Researcher: The target is an MmcQ/YjbR family DNA-binding protein: MTANDFRKIALSLPKAEEHSHMDHPDFRVAGKIFATLGYPDKSRGMVKLSPEEQHYFSKDYPDVFIPVKGAWGRRGATSVILKSAKKEALTKAIHAAWRNTAPKRLLGK

The starting minibinder is: SVTVRSLRREFRRLIRERGLEHEYGHVLMQFEALPEGRPSRRQLYYMRKIQRLLRQLEKATDPKEVKKVIDQIDEALAALMKAQEEDAAEAEAQ

Structure prediction before any mutation:
């Protein structure tokens, strides 16, 4: 998958918005980031998974989903190797990140 | 006044001056993920803590001290994010 593919999936979600940080786009719902592109470089994205989701995504796709270093990664922040990500797995991960971040009024309503 | 944008800009500057962007990119990514908006009193506490740590980073010359200070910034950013999440949850409950 490419950075543009990642962007399209993220922006397909309810009330998702893209914000620019120069070369580091982020994707927000209700002002909160659920995904990013461009860190540590253009080959990577990031999704805000729960620790439980991070465990299973990293276990099932160890060449795609890698925990971010440090405290944020211990809370579930997960790096995505875009070139290795398939559409189905990437879509599930981005949707999970959105669900974890979206206000309750957007969930199931 | 202290803002998320000003803290991120300062950290990026200090890391770039030292040539450490690759080594500490994970901390910079945390700064990128912070919501911008009106901080609560608890959020301001952690933002001011980060500001003090950035001043320490600016003066640090020893690589072990630099790593120690950046590790403290990393933990304070995680605490700030947690405070932001908790404040948002409280606002929804009202």

Modeller: All structures and binding outcomes here are predicted rather than measured.

Researcher: What does Asp74Val/Ala78Asp do in the binder's fourth helix?

Modeller: It is predicted to be strongly deleterious. In the starting design, our parent, Asp74 rests against target Gly70 and Ala71 and hydrogen-bonds to the Ala71 backbone, while binder Ala78 also touches Ala71. The variant cannot be placed reliably on the target, and this trial does not separate the two changes.

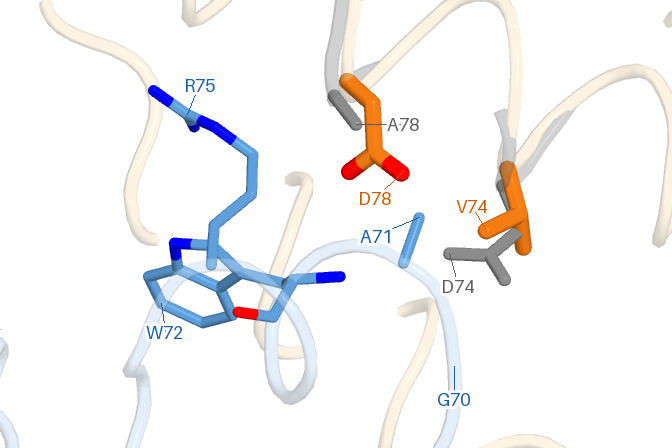
Asp74Val/Ala78Asp is overlaid on the parent's pose near target Gly70, Ala71, Trp72 and Arg75, with old side chains gray, new ones orange and target residues blue. Each close-up shows one of several predicted models, with close polar atoms joined by dashes; the text follows the consensus of the predictions, so the two can differ.

Researcher: What about Asp74Tyr?

Modeller: Predicted affinity decreases sharply. The aspartate's fit against target Gly70 and Ala71 gives way to an uncertain binding mode. A large ring may be hard to accommodate where this target loop enters a helix.

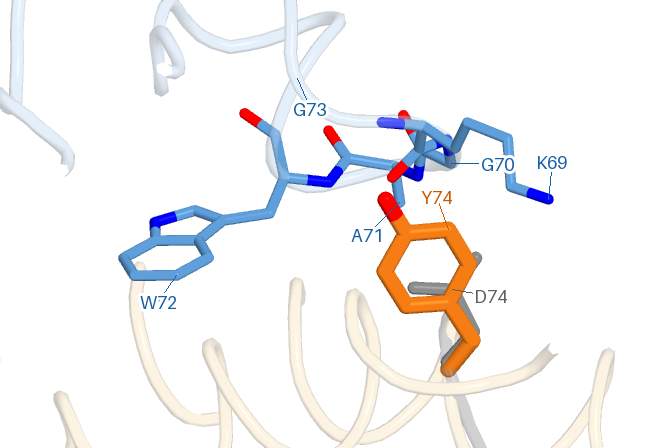
Asp74Tyr is overlaid on the parent's pose beside target Lys69 through Gly73.

Researcher: And Glu32Asp, in the binder's second helix?

Modeller: That is predicted to be neutral, so the parent stays. Glutamate only grazes target His21 and Tyr39, and aspartate only grazes target Arg28 and Ile33. Neither acid seems to contribute much.

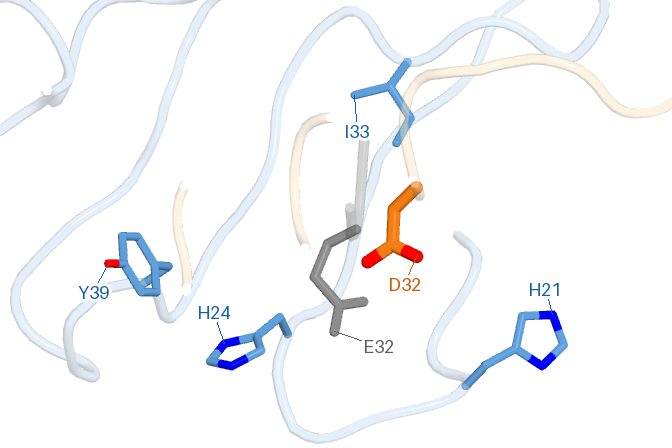
Glu32Asp is shown with target His21, His24, Ile33 and Tyr39.

Researcher: How does Asp74Val fare alone?

Modeller: It scores far below the parent. No dependable arrangement replaces the contacts with target Gly70 and Ala71, so valine is damaging even without Ala78Asp. Its branched, nonpolar side chain probably suits the exposed target backbone poorly.

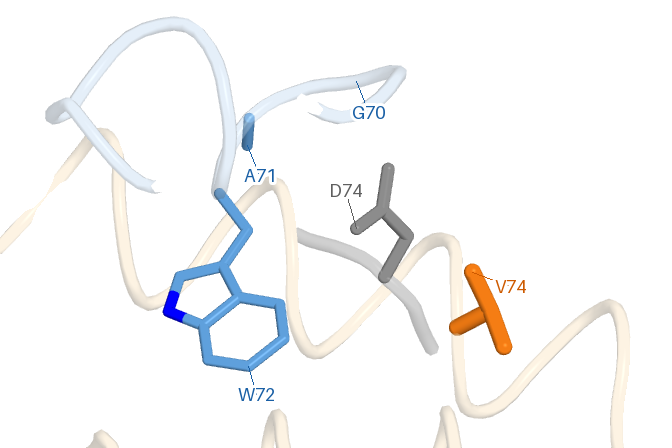
Asp74Val is shown beside target Gly70, Ala71 and Trp72.

Researcher: What happens with Glu75Gln/Glu85Arg in the fourth helix?

Modeller: The modelled interface deteriorates severely. In the parent, Glu75 forms a salt bridge with target Arg74, and Glu85 with target Arg75; the variant has no reliable placement. Removing one negative charge and reversing another plausibly spoils the match to these arginines, though neither change is isolated.

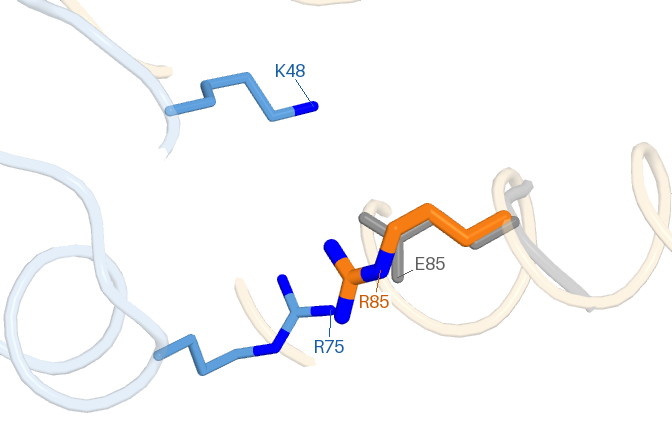
Glu85Arg is overlaid on the parent's pose near target Lys48 and Arg75.

Researcher: What does Met29Phe do in the second helix?

Modeller: It scores level with the parent and is not kept. Methionine contacts target Tyr39, Val68 and Trp72. Phenylalanine lies against target His21, Met22, His24, Thr36 and Tyr39, with a backbone hydrogen bond to His21. Binder Leu28 and Ala33 also pick up Met22 and His21, respectively. This looks like an even exchange of contacts.

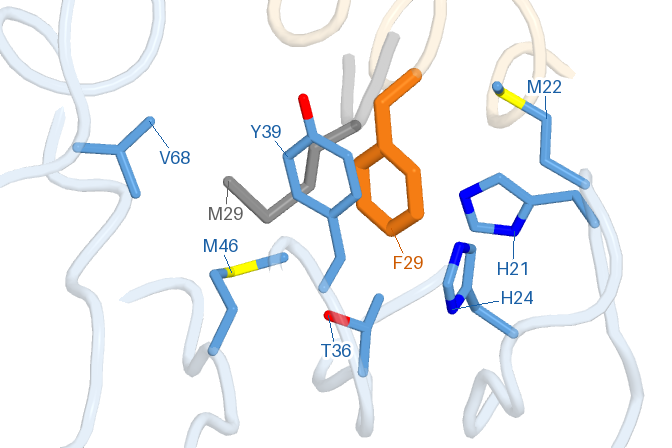
Met29Phe is shown among target His21, Met22, His24, Thr36, Tyr39 and Val68.

Researcher: And Met81Glu, in the fourth helix?

Modeller: It is predicted to be beneficial, and becomes the parent. Methionine leans on target Trp72, whereas glutamate forms salt bridges with target Lys48 and Arg75. Pairing with those positive charges appears to be worth more than the hydrophobic contact.

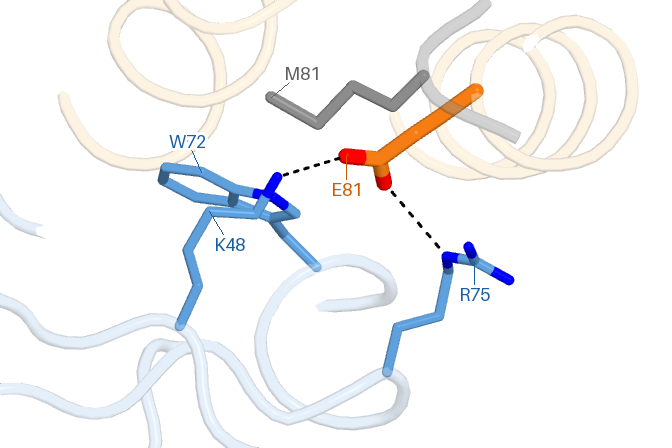
Met81Glu is shown with target Lys48, Trp72 and Arg75.

Researcher: What about Glu32Tyr/Ala88Asp, spanning the second and fourth helices?

Modeller: Predicted affinity increases, and both changes carry forward. Binder Glu32 only brushes target Ile33, but tyrosine settles against target His21 and Met22. Binder Ala88 hardly reaches target Lys32, while aspartate makes a salt bridge to it. Binder Met29 also gains contact with His21. The aromatic packing, the charge pair or both could be responsible.

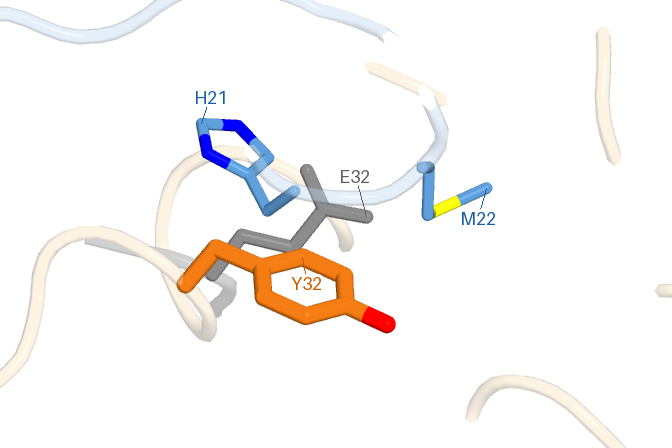
Glu32Tyr is shown beside target His21 and Met22.

Researcher: How does Ala33Trp fare in the second helix?

Modeller: It is predicted to boost binding and joins the parent. Alanine touches only target Trp72. Tryptophan keeps that contact and reaches the target strands at Ile33 through Thr36 and Met46 through Lys48, probably covering a largely nonpolar surface that alanine leaves open. Binder Lys82 also gains contact with target Arg75, and binder Glu85 a salt bridge with Lys48.

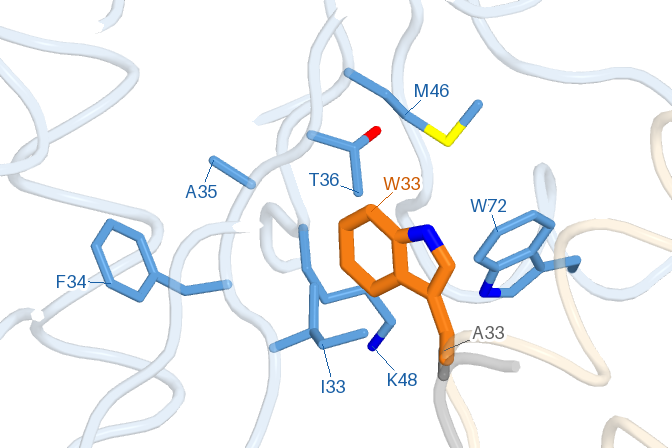
Ala33Trp is shown with target Ile33 through Thr36, Met46, Lys48 and Trp72.

Researcher: What does Glu81Arg do?

Modeller: It is predicted to diminish binding greatly. The salt bridges to target Lys48 and Arg75 disappear. Arginine lies against target Trp72 and Lys48, bringing like charges together, and binder Trp33 loses target Val47. Repulsion in place of attraction is the likely cause.

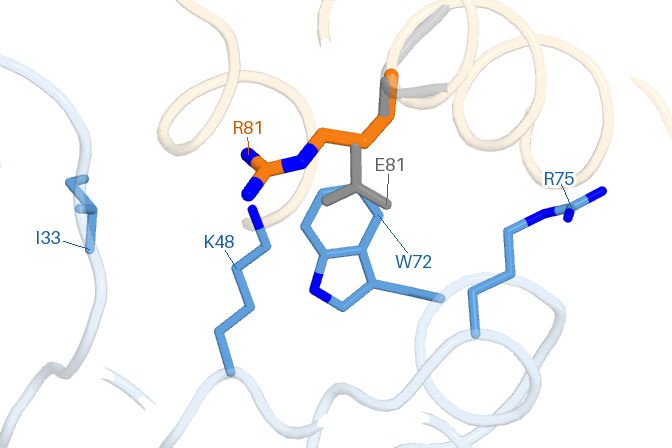
Glu81Arg is shown with target Ile33, Lys48, Trp72 and Arg75.

Researcher: And Ala78Met/Asp88Pro, both in the fourth helix?

Modeller: The pair scores far below the parent. Methionine keeps alanine's contact with target Ala71 and adds target Arg75, but proline gives up the salt bridge to target Lys32 with no lasting replacement. Binder Glu92 also loses target Pro103 and Lys104, including a hydrogen bond to the latter's backbone. Proline may distort the helix, although methionine could share the blame.

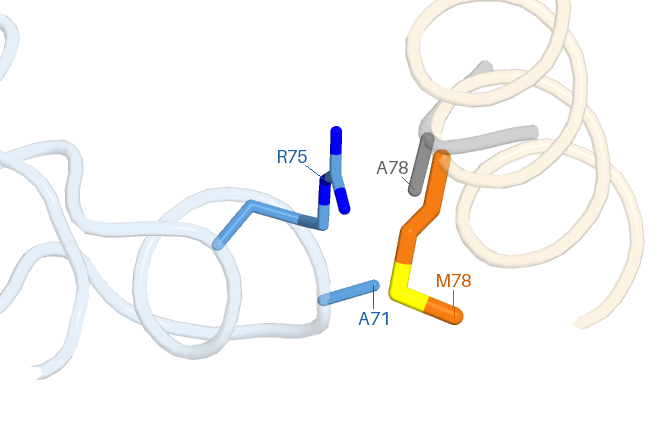
Ala78Met is shown beside target Ala71 and Arg75.

Researcher: What happens with Gln30Tyr/Glu85Asp, in the second and fourth helices?

Modeller: Predicted affinity is essentially unchanged, and the parent stays. Tyrosine contacts target Trp72, as glutamine does. The shorter acid keeps the bridge to target Arg75 but not Lys48, and binder Trp33 loses target Val47. Those losses seem tolerable, unless the two changes offset each other.

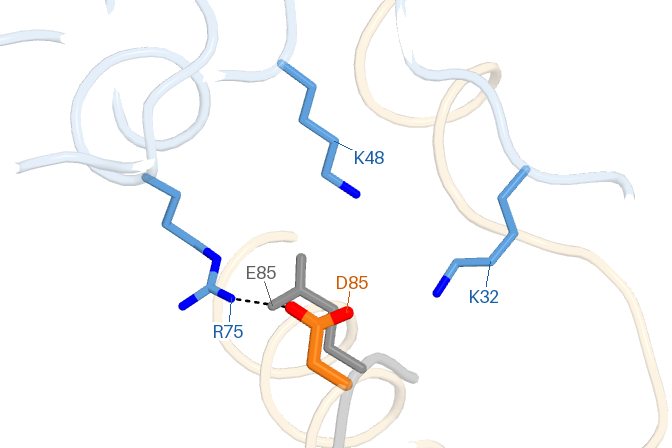
Glu85Asp is shown with target Lys32, Lys48 and Arg75.

Researcher: What about Asp74Trp?

Modeller: The modelled interface deteriorates badly. The parent's aspartate still sits against target Gly70 and Ala71, but the tryptophan variant finds no convincing placement. As with tyrosine, bulk so near the target backbone is a plausible problem.

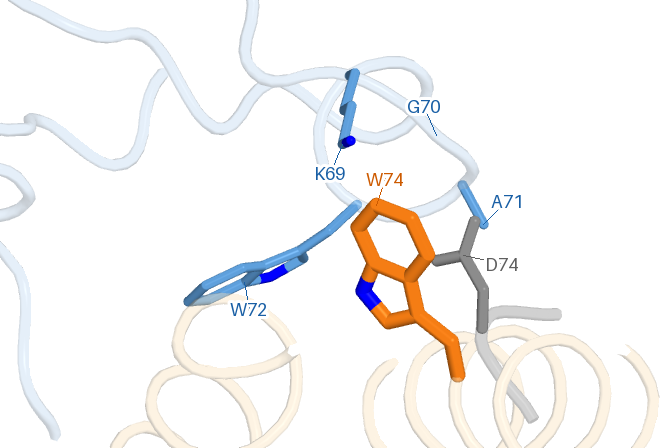
Asp74Trp is shown beside target Lys69 through Trp72.

Researcher: And Asp74Ser?

Modeller: It is predicted to be neutral and is not adopted. Serine only skims target Ala71 and Trp72, without aspartate's hydrogen bond, and binder Glu75 gains contact with Ala71 as binder Ala78 loses it. Neither that bond nor the charge therefore seems essential. A preference for small, polar side chains would fit every variant at this position.

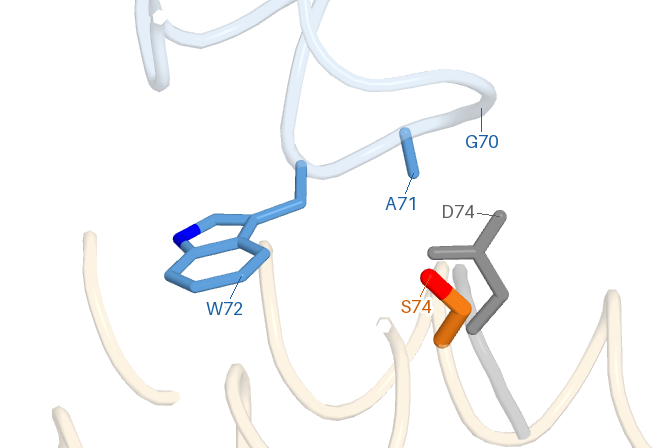
Asp74Ser is shown with target Gly70, Ala71 and Trp72.

Researcher: How does Met29Tyr fare?

Modeller: It scores about the same as the parent, so methionine stays. Tyrosine retains the current contacts with target His24, Tyr39 and Trp72, adds target Met46 and hydrogen-bonds to target Thr36. The backbone of binder Gly25 also bonds to Tyr39. The contacts do not explain why these additions bring no gain.

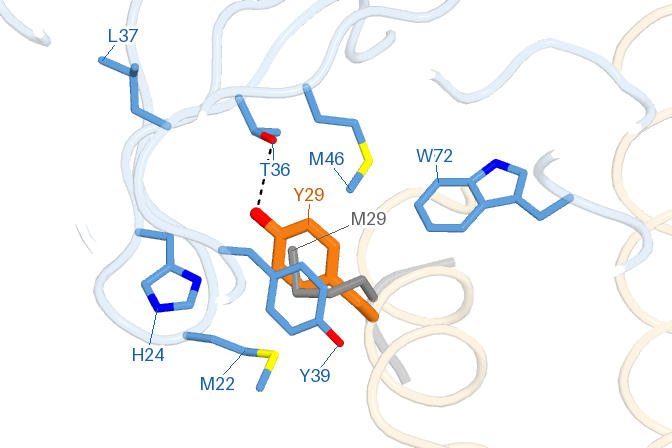
Met29Tyr is shown among target His24, Thr36, Tyr39, Met46 and Trp72.

Researcher: What does His26Trp do in the second helix?

Modeller: Predicted affinity holds steady, and histidine is retained. Both residues touch target Lys69 and make a backbone hydrogen bond to target Tyr39. Tryptophan adds packing against target Tyr39 and Gly70, and binder Asp74 gains a hydrogen bond to the backbone of target Trp72. The larger ring seems to fit without helping.

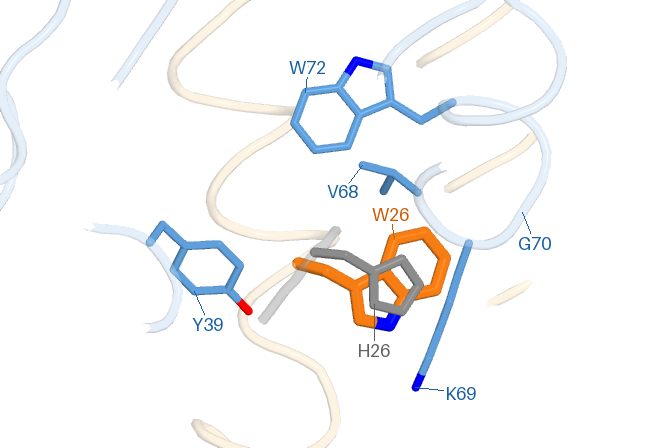
His26Trp is shown with target Tyr39, Val68, Lys69, Gly70 and Trp72.

Researcher: And Glu75Val?

Modeller: This change is predicted to be neutral and is not kept. The salt bridge to target Arg74 goes, leaving valine in faint contact with target Ala71. That bridge appears dispensable, which suggests, without proving, that Glu85Arg is the main problem in Glu75Gln/Glu85Arg.

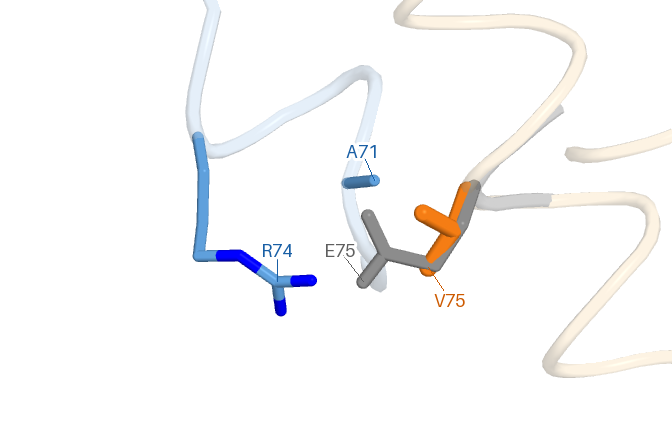
Glu75Val is shown beside target Ala71 and Arg74.

Researcher: Which design is best overall?

Modeller: The one carrying Glu32Tyr/Ala33Trp/Met81Glu/Ala88Asp, which scores far above the start and has a confidently predicted interface: SVTVRSLRREFRRLIRERGLEHEYGHVLMQFYWLPEGRPSRRQLYYMRKIQRLLRQLEKATDPKEVKKVIDQIDEALAALEKAQEEDDAEAEAQ

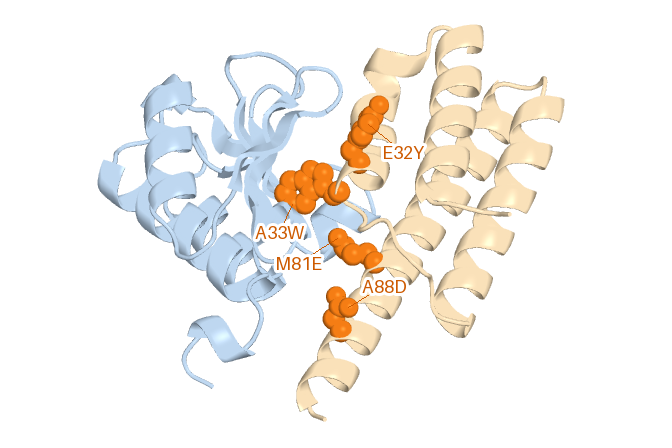
The final complex shows the target in pale blue and the binder in pale orange, with side chains that differ from the start as orange spheres.

Researcher: What does this target want from a binder?

Modeller: The predictions favor aromatic packing from one helix and acids from another. On the binder's second helix, Trp33 spans the target's strands and Trp72, while Tyr32 meets target His21 and Met22. On the fourth, Glu81 and Glu85 pair with target Lys48 and Arg75, and Asp88 with target Lys32, though the evidence for Tyr32 and Asp88 is joint. Binder position 74 does best with a small, polar residue, aspartate or serine, beside target Ala71.

They disfavor valine or large aromatics at binder position 74 and arginine at 81, and probably arginine at 85 and proline at 88, which appear only in paired changes. Larger rings at 26 or 29 are tolerated, but their new contacts bring no increase in predicted affinity.